# Fitting a minibinder to a predicted thioesterase

The binder covers a surface of the target, a predicted thioesterase, where an exposed β-strand runs beside a helix and the loop leading into it. The strand offers backbone hydrogen bonds, while the helix and loop present hydrophobic side chains bordered by charged ones. The 94-residue binder meets this surface with its fourth strand and second helix.

Target sequence: MTNFVWTLRVYWEDTDAGGVVFYANYLKFFERARTEWLRALGIEQQSLADEAGVVFIVRSTAVDYNAPARLDDQLEIRTRIDRVGPASVQFTQEAWRGELMLASGAIRVGCVDRSTFRPAPIPDPVLATIKSAR

Starting binder sequence: GREIRTYDFDLPGGVRAHVIMDRIAVPAREAKRRGLLPQDSKDPAAYLVKVTITKRDAATGVVLPTFEMRAYVTHDELRREIANLGELVAEFGQ

A model of the two together, with the target as the first chain:
Amino acid sequence: MTNFVWTLRVYWEDTDAGGVVFYANYLKFFERARTEWLRALGIEQQSLADEAGVVFIVRSTAVDYNAPARLDDQLEIRTRIDRVGPASVQFTQEAWRGELMLASGAIRVGCVDRSTFRPAPIPDPVLATIKSAR
Amino acid sequence: GREIRTYDFDLPGGVRAHVIMDRIAVPAREAKRRGLLPQDSKDPAAYLVKVTITKRDAATGVVLPTFEMRAYVTHDELRREIANLGELVAEFGQ
Repeated sequence: MTNFVWTLRVYWEDTDAGGVVFYANYLKFFERARTEWLRALGIEQQSLADEAGVVFIVRSTAVDYNAPARLDDQLEIRTRIDRVGPASVQFTQEAWRGELMLASGAIRVGCVDRSTFRPAPIPDPVLATIKSAR
Repeated sequence: GREIRTYDFDLPGGVRAHVIMDRIAVPAREAKRRGLLPQDSKDPAAYLVKVTITKRDAATGVVLPTFEMRAYVTHDELRREIANLGELVAEFGQ
């Protein structure tokens, strides 16, 4: 129900010599979508780092690539939250061209202390906001 | 058939990455039927490729977060992915 949708057009810079989007660039698309999702929720990542001393980092990523994207394709990046823990968020993110799903990913994000990179709790106001967005 | 290859990379900050590339050939007839290859393709197969990237601290051996992907690729795409493997490893986990 709570899919956040962010759209982009594939540019030449996104493609490899074979004319398709390089696989790692889907992770950039997913990261931009998560950033835009947080911004839409009023969560400023720089403020988390400066004020609460925490950052979000990707703990694991698993992506199934089903079909390629090419120059000038318009993609929908769909993001939803599967689980929210005290120090982690599990996302499902998908890249769509029209009604065709090109890629699907399971991304686990952890909240960590910015200086030690050890697990740290998501600040309560942020956690509440993320939970309400499920 | 199935083929597994491994690669190792030294990354900045004293990080070592171990990559497992596990690939399974999908014969051309099956691949064309599934839309993985163009009907006029001369490739003998498409490949289901799984890449697992494990990073560790080189001094302590402590395992850092992992990454994996799966993709269907053509022969030419597979060759390019292998050539770009260092870039792939550098992009994941930053």

All structures and binding effects here are computed, and none has been measured. Each candidate is made from and compared with the current lead, the best design so far.

## 1. E81L/Q94R

Problem: Binder E81, in the second helix, rests against target F22 and Y23, close to the like-charged D16. Binder Q94, at the chain's end, has no lasting contact. Which way does E81L/Q94R shift affinity?

Solution: Sharply upward, by prediction, and this becomes the current lead. L81 lies against target Y23, while R94 grazes target E31 and V58. Leucine plausibly removes charge repulsion and suits the aromatic patch, though neither replacement is tested alone.

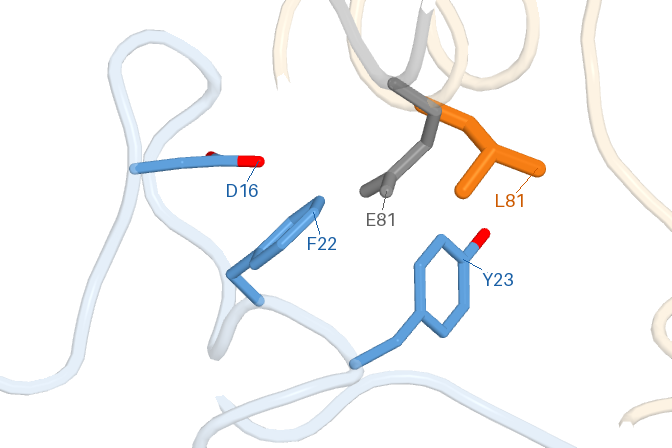
E81L beside target D16, F22 and Y23, with the old side chain gray, the new one orange and target residues blue. Each close-up shows one of several predicted models, with close polar atoms joined by dashes; the text follows the consensus of the predictions, so the two can differ.

## 2. T66S/L88Y

Problem: Binder T66, in the fourth strand, forms backbone hydrogen bonds with target R59 and T61. Binder L88, in the second helix, touches target A24. How does predicted affinity change with T66S/L88Y?

Solution: It falls steeply, and both are dropped. S66 keeps the backbone bonds, while Y88 contacts target F22, Y23 and A24 and hydrogen-bonds to Y65. These added contacts do not explain the loss. Tyrosine may crowd the interface, or serine may support the strand less well.

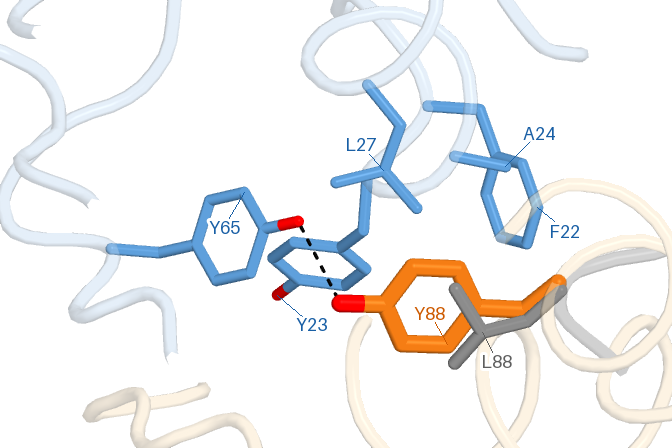
L88Y with target F22, Y23, A24, L27 and Y65.

## 3. E77Q/N84K

Problem: In the binder's second helix, E77 brushes target Y23 and N84 leans on target F22. Does E77Q/N84K favor binding or disfavor it?

Solution: It strongly disfavors predicted binding, so the current lead stays. The candidate cannot be placed reliably on the target, leaving no contacts to interpret. Both replacements make the helix more positive, but the cause is uncertain.

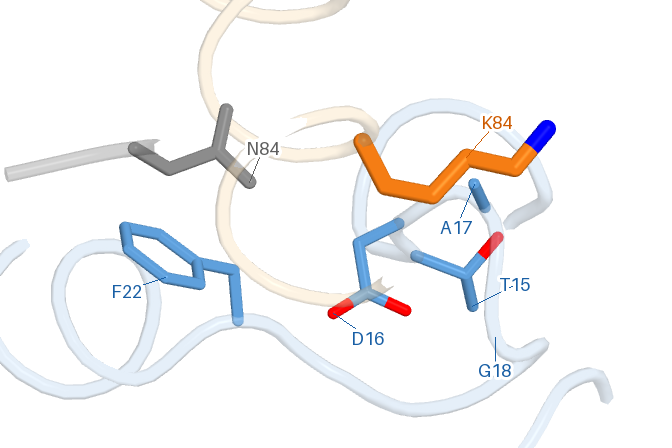
N84K, overlaid on the earlier design's pose, near target D16, A17, G18 and F22.

## 4. R33A

Problem: Binder R33 sits in the first helix and has no persistent target contact. Is R33A neutral for binding?

Solution: No, it is predicted to be very detrimental and is not kept. The modeled complex has no dependable arrangement. The arginine may help hold the binder's own fold together, which interface contacts would not reveal.

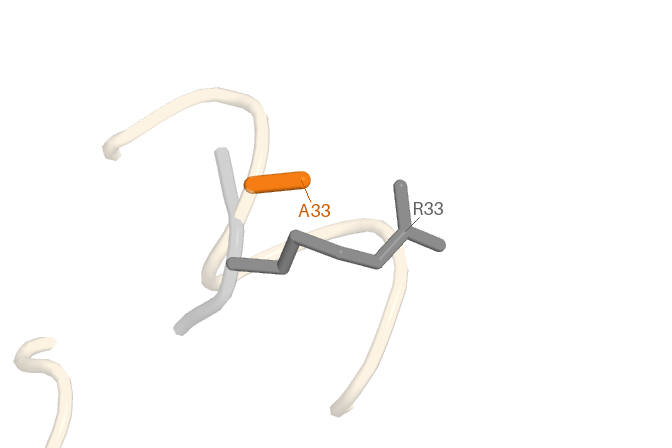
R33A, overlaid on the earlier design's pose, with no target residue near enough to draw.

## 5. P65N/Y72P

Problem: In the binder's fourth strand, P65 skims target V58 and R59, and Y72 lightly touches target Y65. Does P65N/Y72P hold the target as well as before?

Solution: Yes, it is expected to hold better, and it becomes the current lead. N65 settles against target R59, while P72 only grazes target Y65 and N66. Binder L64 gains a backbone hydrogen bond to target R59, and binder A71 now meets target Y23 and Y65. The pair seems to seat the strand more closely.

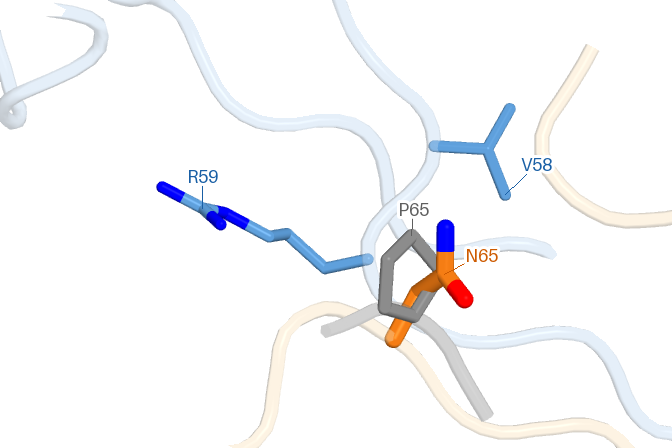
P65N beside target V58 and R59.

## 6. F92A

Problem: Binder F92, in the loop after the second helix, makes only glancing contact with target L27. In which direction does F92A move affinity?

Solution: Upward in the prediction, so F92A joins the current lead. A92 still just brushes target L27, but binder R94 now lies against target L27 and K28, and binder L88 reaches target F22. Binder L64 loses its hydrogen bond. Removing a rigid ring may let neighboring residues settle.

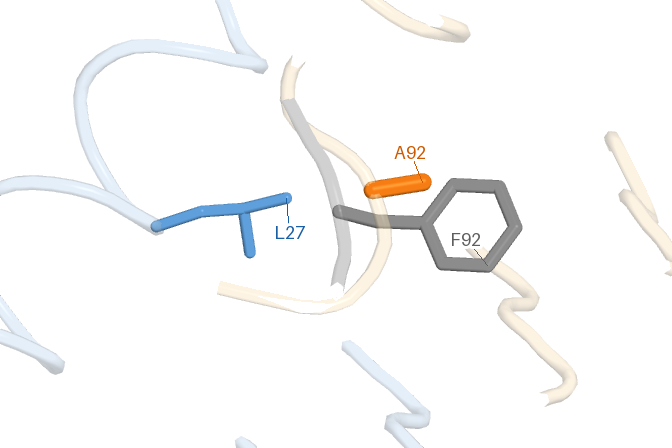
F92A next to target L27.

## 7. N84F/E91W

Problem: Along the binder's second helix, N84 touches target F22, and E91 touches target A24 and K28. What happens to predicted affinity with N84F/E91W?

Solution: It drops greatly, and neither is retained. F84 still meets target F22, but W91 finds no stable partner. Binder R80 slips off target A17 and G18, and binder E87 leaves target F22. Two bulky rings may displace the helix, though their separate effects are unknown.

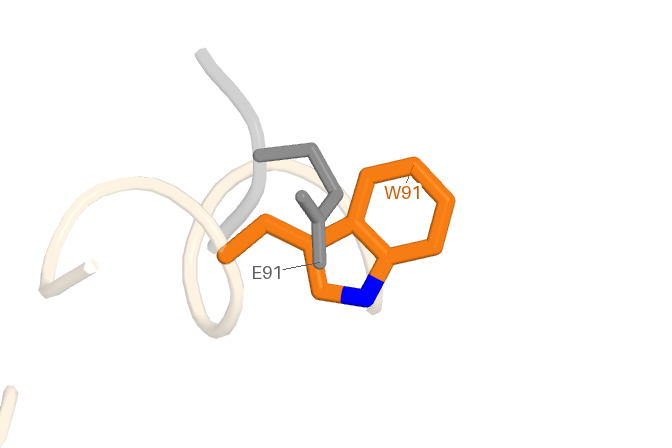
E91W, with the old binder overlaid on the new pose and no target residue near enough to draw.

## 8. A71M

Problem: Binder A71, in the fourth strand, nestles against target Y23 and Y65. Does A71M help binding or hinder it?

Solution: It hinders modeled binding, so alanine stays. M71 touches the same tyrosines, but binder L81 loses target F22. Despite gains elsewhere along the strand, the longer side chain probably crowds a space suited to a methyl group.

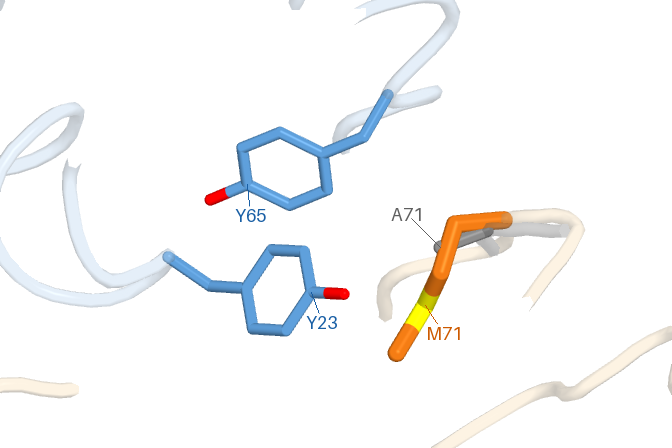
A71M with target Y23 and Y65.

## 9. F67I

Problem: Binder F67, in the fourth strand, bridges L27 on the target's helix and T61 on its strand. Is F67I a neutral change?

Solution: No, it is computed to be detrimental and is set aside. I67 keeps target T61 but loses L27. Isoleucine is hydrophobic, yet it branches close to the backbone and apparently fails to span the gap.

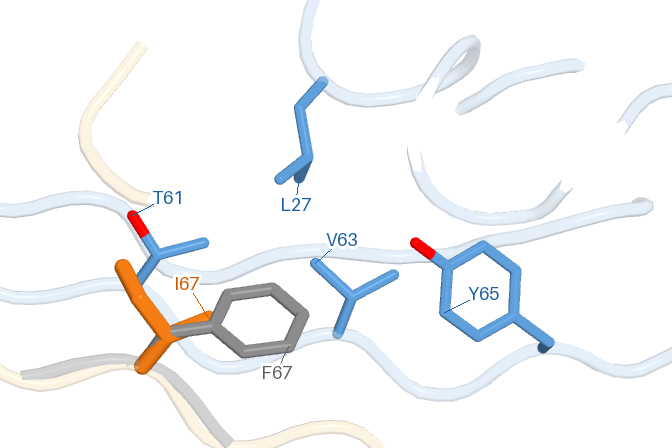
F67I among target L27, T61, V63 and Y65.

## 10. F67L

Problem: The same binder F67, touching target L27 and T61, now becomes leucine. Does F67L grip the target as well as the current lead?

Solution: Yes, about as well by prediction, and the current lead stands. L67 keeps both contacts, although binder R94 loses a salt bridge with target E31. Leucine branches farther out than isoleucine, suggesting that shape and reach matter more here than aromaticity.

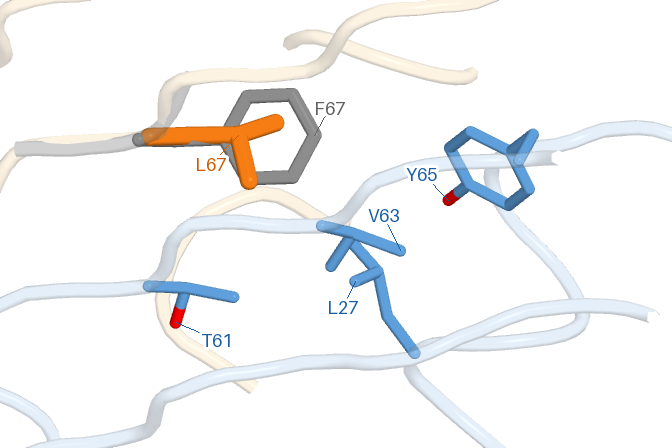
F67L among target L27, T61, V63 and Y65.

## 11. F67D/E91L

Problem: Binder F67 contacts target L27 and T61, while binder E91 contacts target A24 and K28. Which way does F67D/E91L push affinity?

Solution: Far downward, as modeled, and the pair is discarded. D67 hydrogen-bonds to target T61 but gives up L27. L91 keeps that position's partners, while binder R94 no longer lies against target L27, K28 and E31. A charge in a hydrophobic site is a likely cause, though removing the acid near target K28 may contribute.

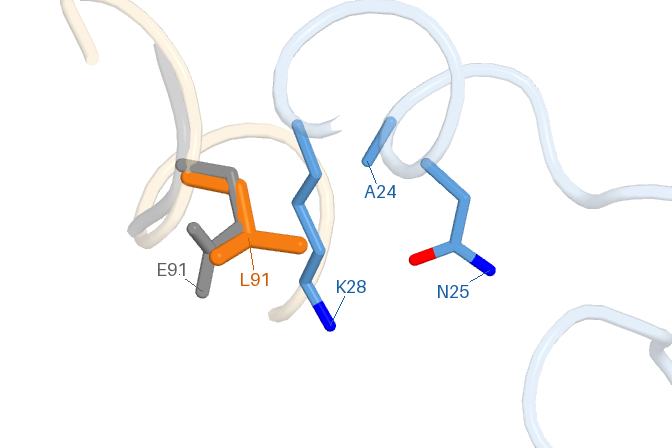
E91L beside target A24, N25 and K28.

## 12. E68R/E87Y

Problem: Binder E68 pairs its backbone with target T61 and V63 and touches A62. Binder E87, in the second helix, rests on target F22. How does predicted affinity respond to E68R/E87Y?

Solution: It holds about steady, and neither is adopted. R68 preserves the strand contacts. Y87 keeps target F22, adds A24 and N25, and hydrogen-bonds to N25 and K28. Those new bonds may merely replace bonds to water.

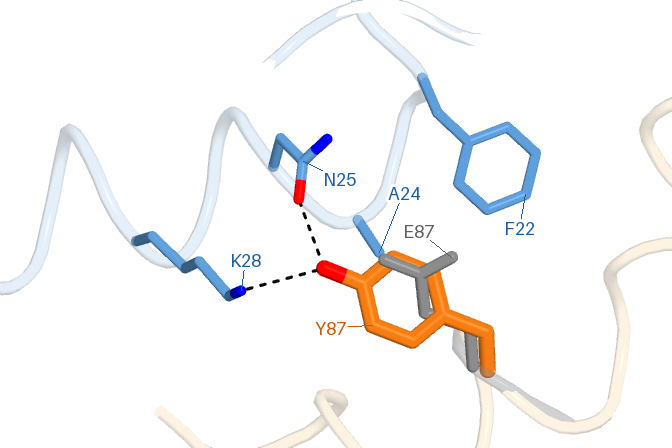
E87Y with target F22, A24, N25 and K28.

## 13. E87L

Problem: Binder E87 places an acidic side chain against the ring of target F22. Does E87L favor binding or disfavor it?

Solution: Neither, the prediction suggests, so glutamate remains. L87 touches target F22 just as its predecessor does. With glutamate, tyrosine and leucine all accepted, this looks like a tolerant edge of the interface.

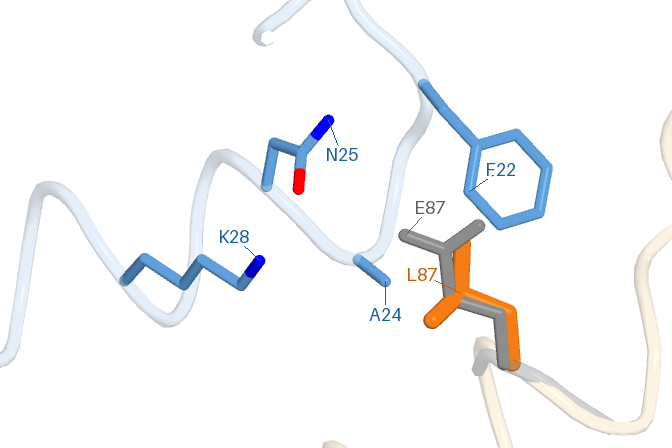
E87L with target F22, A24, N25 and K28.

## 14. M69Y

Problem: Binder M69 extends from the fourth strand to target Y23 and Y65. Is M69Y neutral as far as binding goes?

Solution: No, it is expected to be highly detrimental, and methionine stays. Y69 contacts target V63 and Y65 but loses Y23, and binder L81 parts from target F22. Flexible methionine probably fits among these aromatics in a way that a rigid, polar-tipped ring cannot.

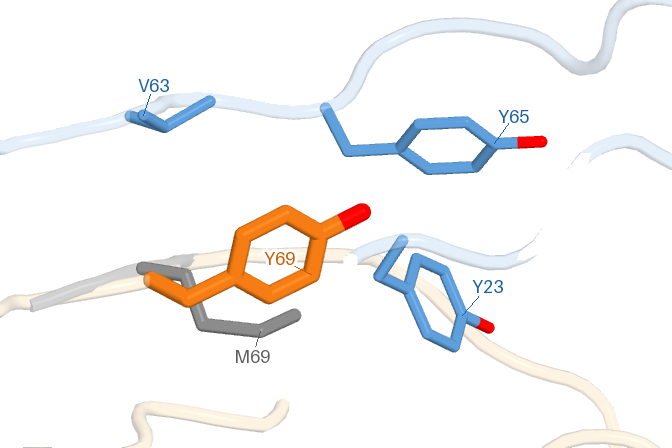
M69Y among target Y23, V63 and Y65.

## 15. E68D

Problem: Binder E68 makes backbone hydrogen bonds with target T61 and V63 and lies beside A62. Does the shorter E68D variant hold on as well?

Solution: Yes, roughly as well in the model, leaving the current lead unchanged. D68 retains all these contacts. The position appears to work mainly through its backbone, which also fits its tolerance of arginine.

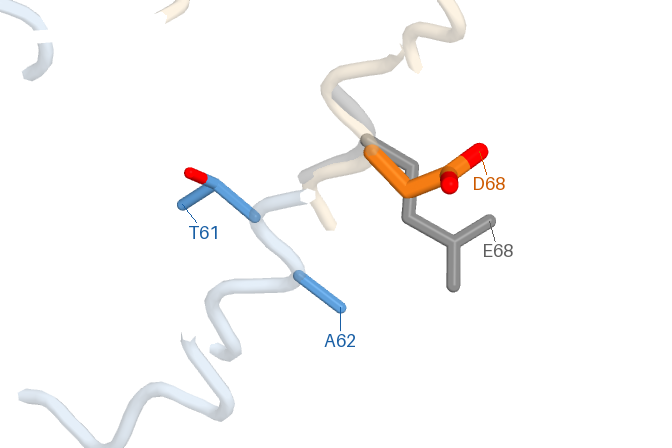
E68D beside target T61 and A62.

## 16. A92M

Problem: Binder A92, in the terminal loop, scarcely reaches target L27. In which direction does A92M shift affinity?

Solution: In neither, as predicted affinity is about unchanged, and alanine is kept. M92 only skims target L27, V58 and T61. Since flexible methionine is accepted, phenylalanine's disadvantage here may come from its broad, rigid shape.

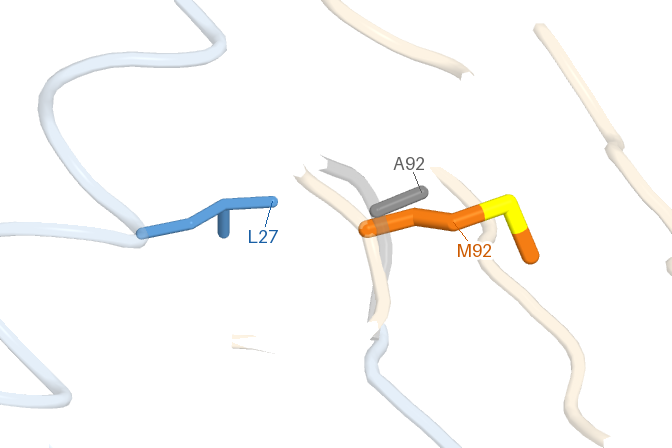
A92M next to target L27.

## 17. E68R/P72K

Problem: In the binder's fourth strand, E68 pairs with target T61 and V63 and touches A62, while P72 brushes target Y65. What does E68R/P72K do to predicted affinity?

Solution: It stays about level, and neither is carried forward. Both new residues keep the old contacts, although binder A71 loses target Y65. Position 72 seems peripheral, with no strict need for proline.

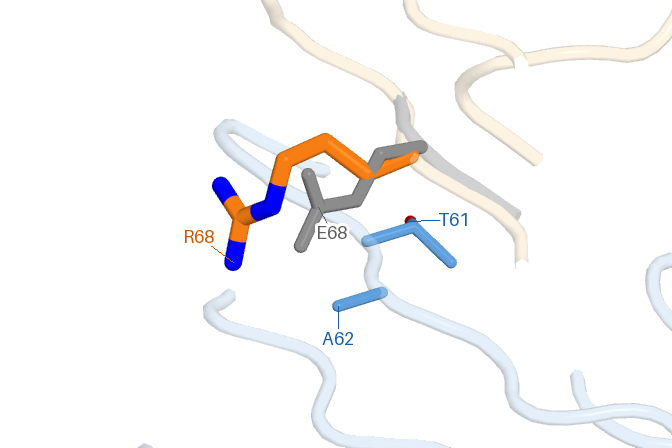
E68R beside target T61 and A62.

## 18. R23I/N65L

Problem: Binder R23, in the second strand, has no consistent target contact, and binder N65 rests against target R59. Does R23I/N65L work for binding or against it?

Solution: Neither, by prediction, so the current lead remains. I23 stays out of contact, while L65 meets target V58 and R59. Position 65 apparently accepts polar and hydrophobic side chains alike.

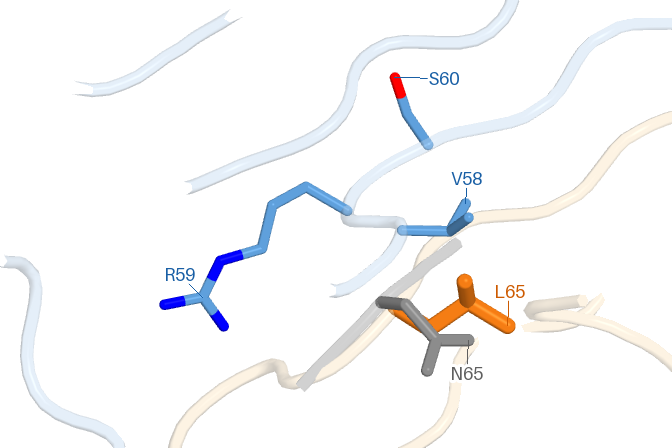
N65L with target V58, R59 and S60.

## What this target wants from a binder

The best design is candidate 6, which carries E81L/Q94R/P65N/Y72P/F92A and is predicted to bind far better than the start.

Final binder sequence: GREIRTYDFDLPGGVRAHVIMDRIAVPAREAKRRGLLPQDSKDPAAYLVKVTITKRDAATGVVLNTFEMRAPVTHDELRRLIANLGELVAEAGR

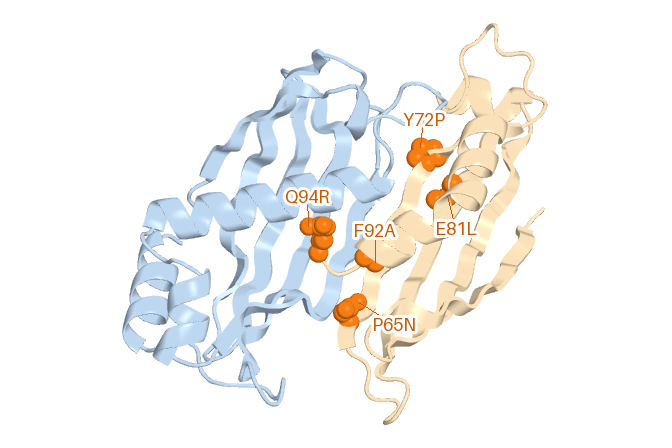
The whole final complex, with the target pale blue, the binder pale orange and side chains that differ from the start as orange spheres.

The predictions favor a binder strand whose backbone, at positions 66, 68 and 70, pairs with target R59, T61, V63 and Y65. Between these, the binder needs well-fitted hydrophobic side chains: phenylalanine or leucine at 67 to reach target L27, and flexible methionine at 69 and small alanine at 71 against target Y23 and Y65.

On the binder's helix, the favored arrangement covers target F22, Y23 and A24 with leucines at 81 and 88, assisted by N84 and E91. Salt bridges flank this patch, from binder R80 to target D16 and from binder R94 to target E31. Binder positions 65, 68, 72 and 87 allow some variety, and 92 prefers alanine or methionine to phenylalanine.

The predictions argue against isoleucine at binder position 67, tyrosine at 69, methionine at 71, and trimming R33 to alanine, even though it lies outside the interface. Less certainly, because these replacements come in pairs, they discourage acids at 67 and 81, lysine at 84, and large aromatics at 84, 88 and 91. On this surface, a good fit appears to count for more than added contacts.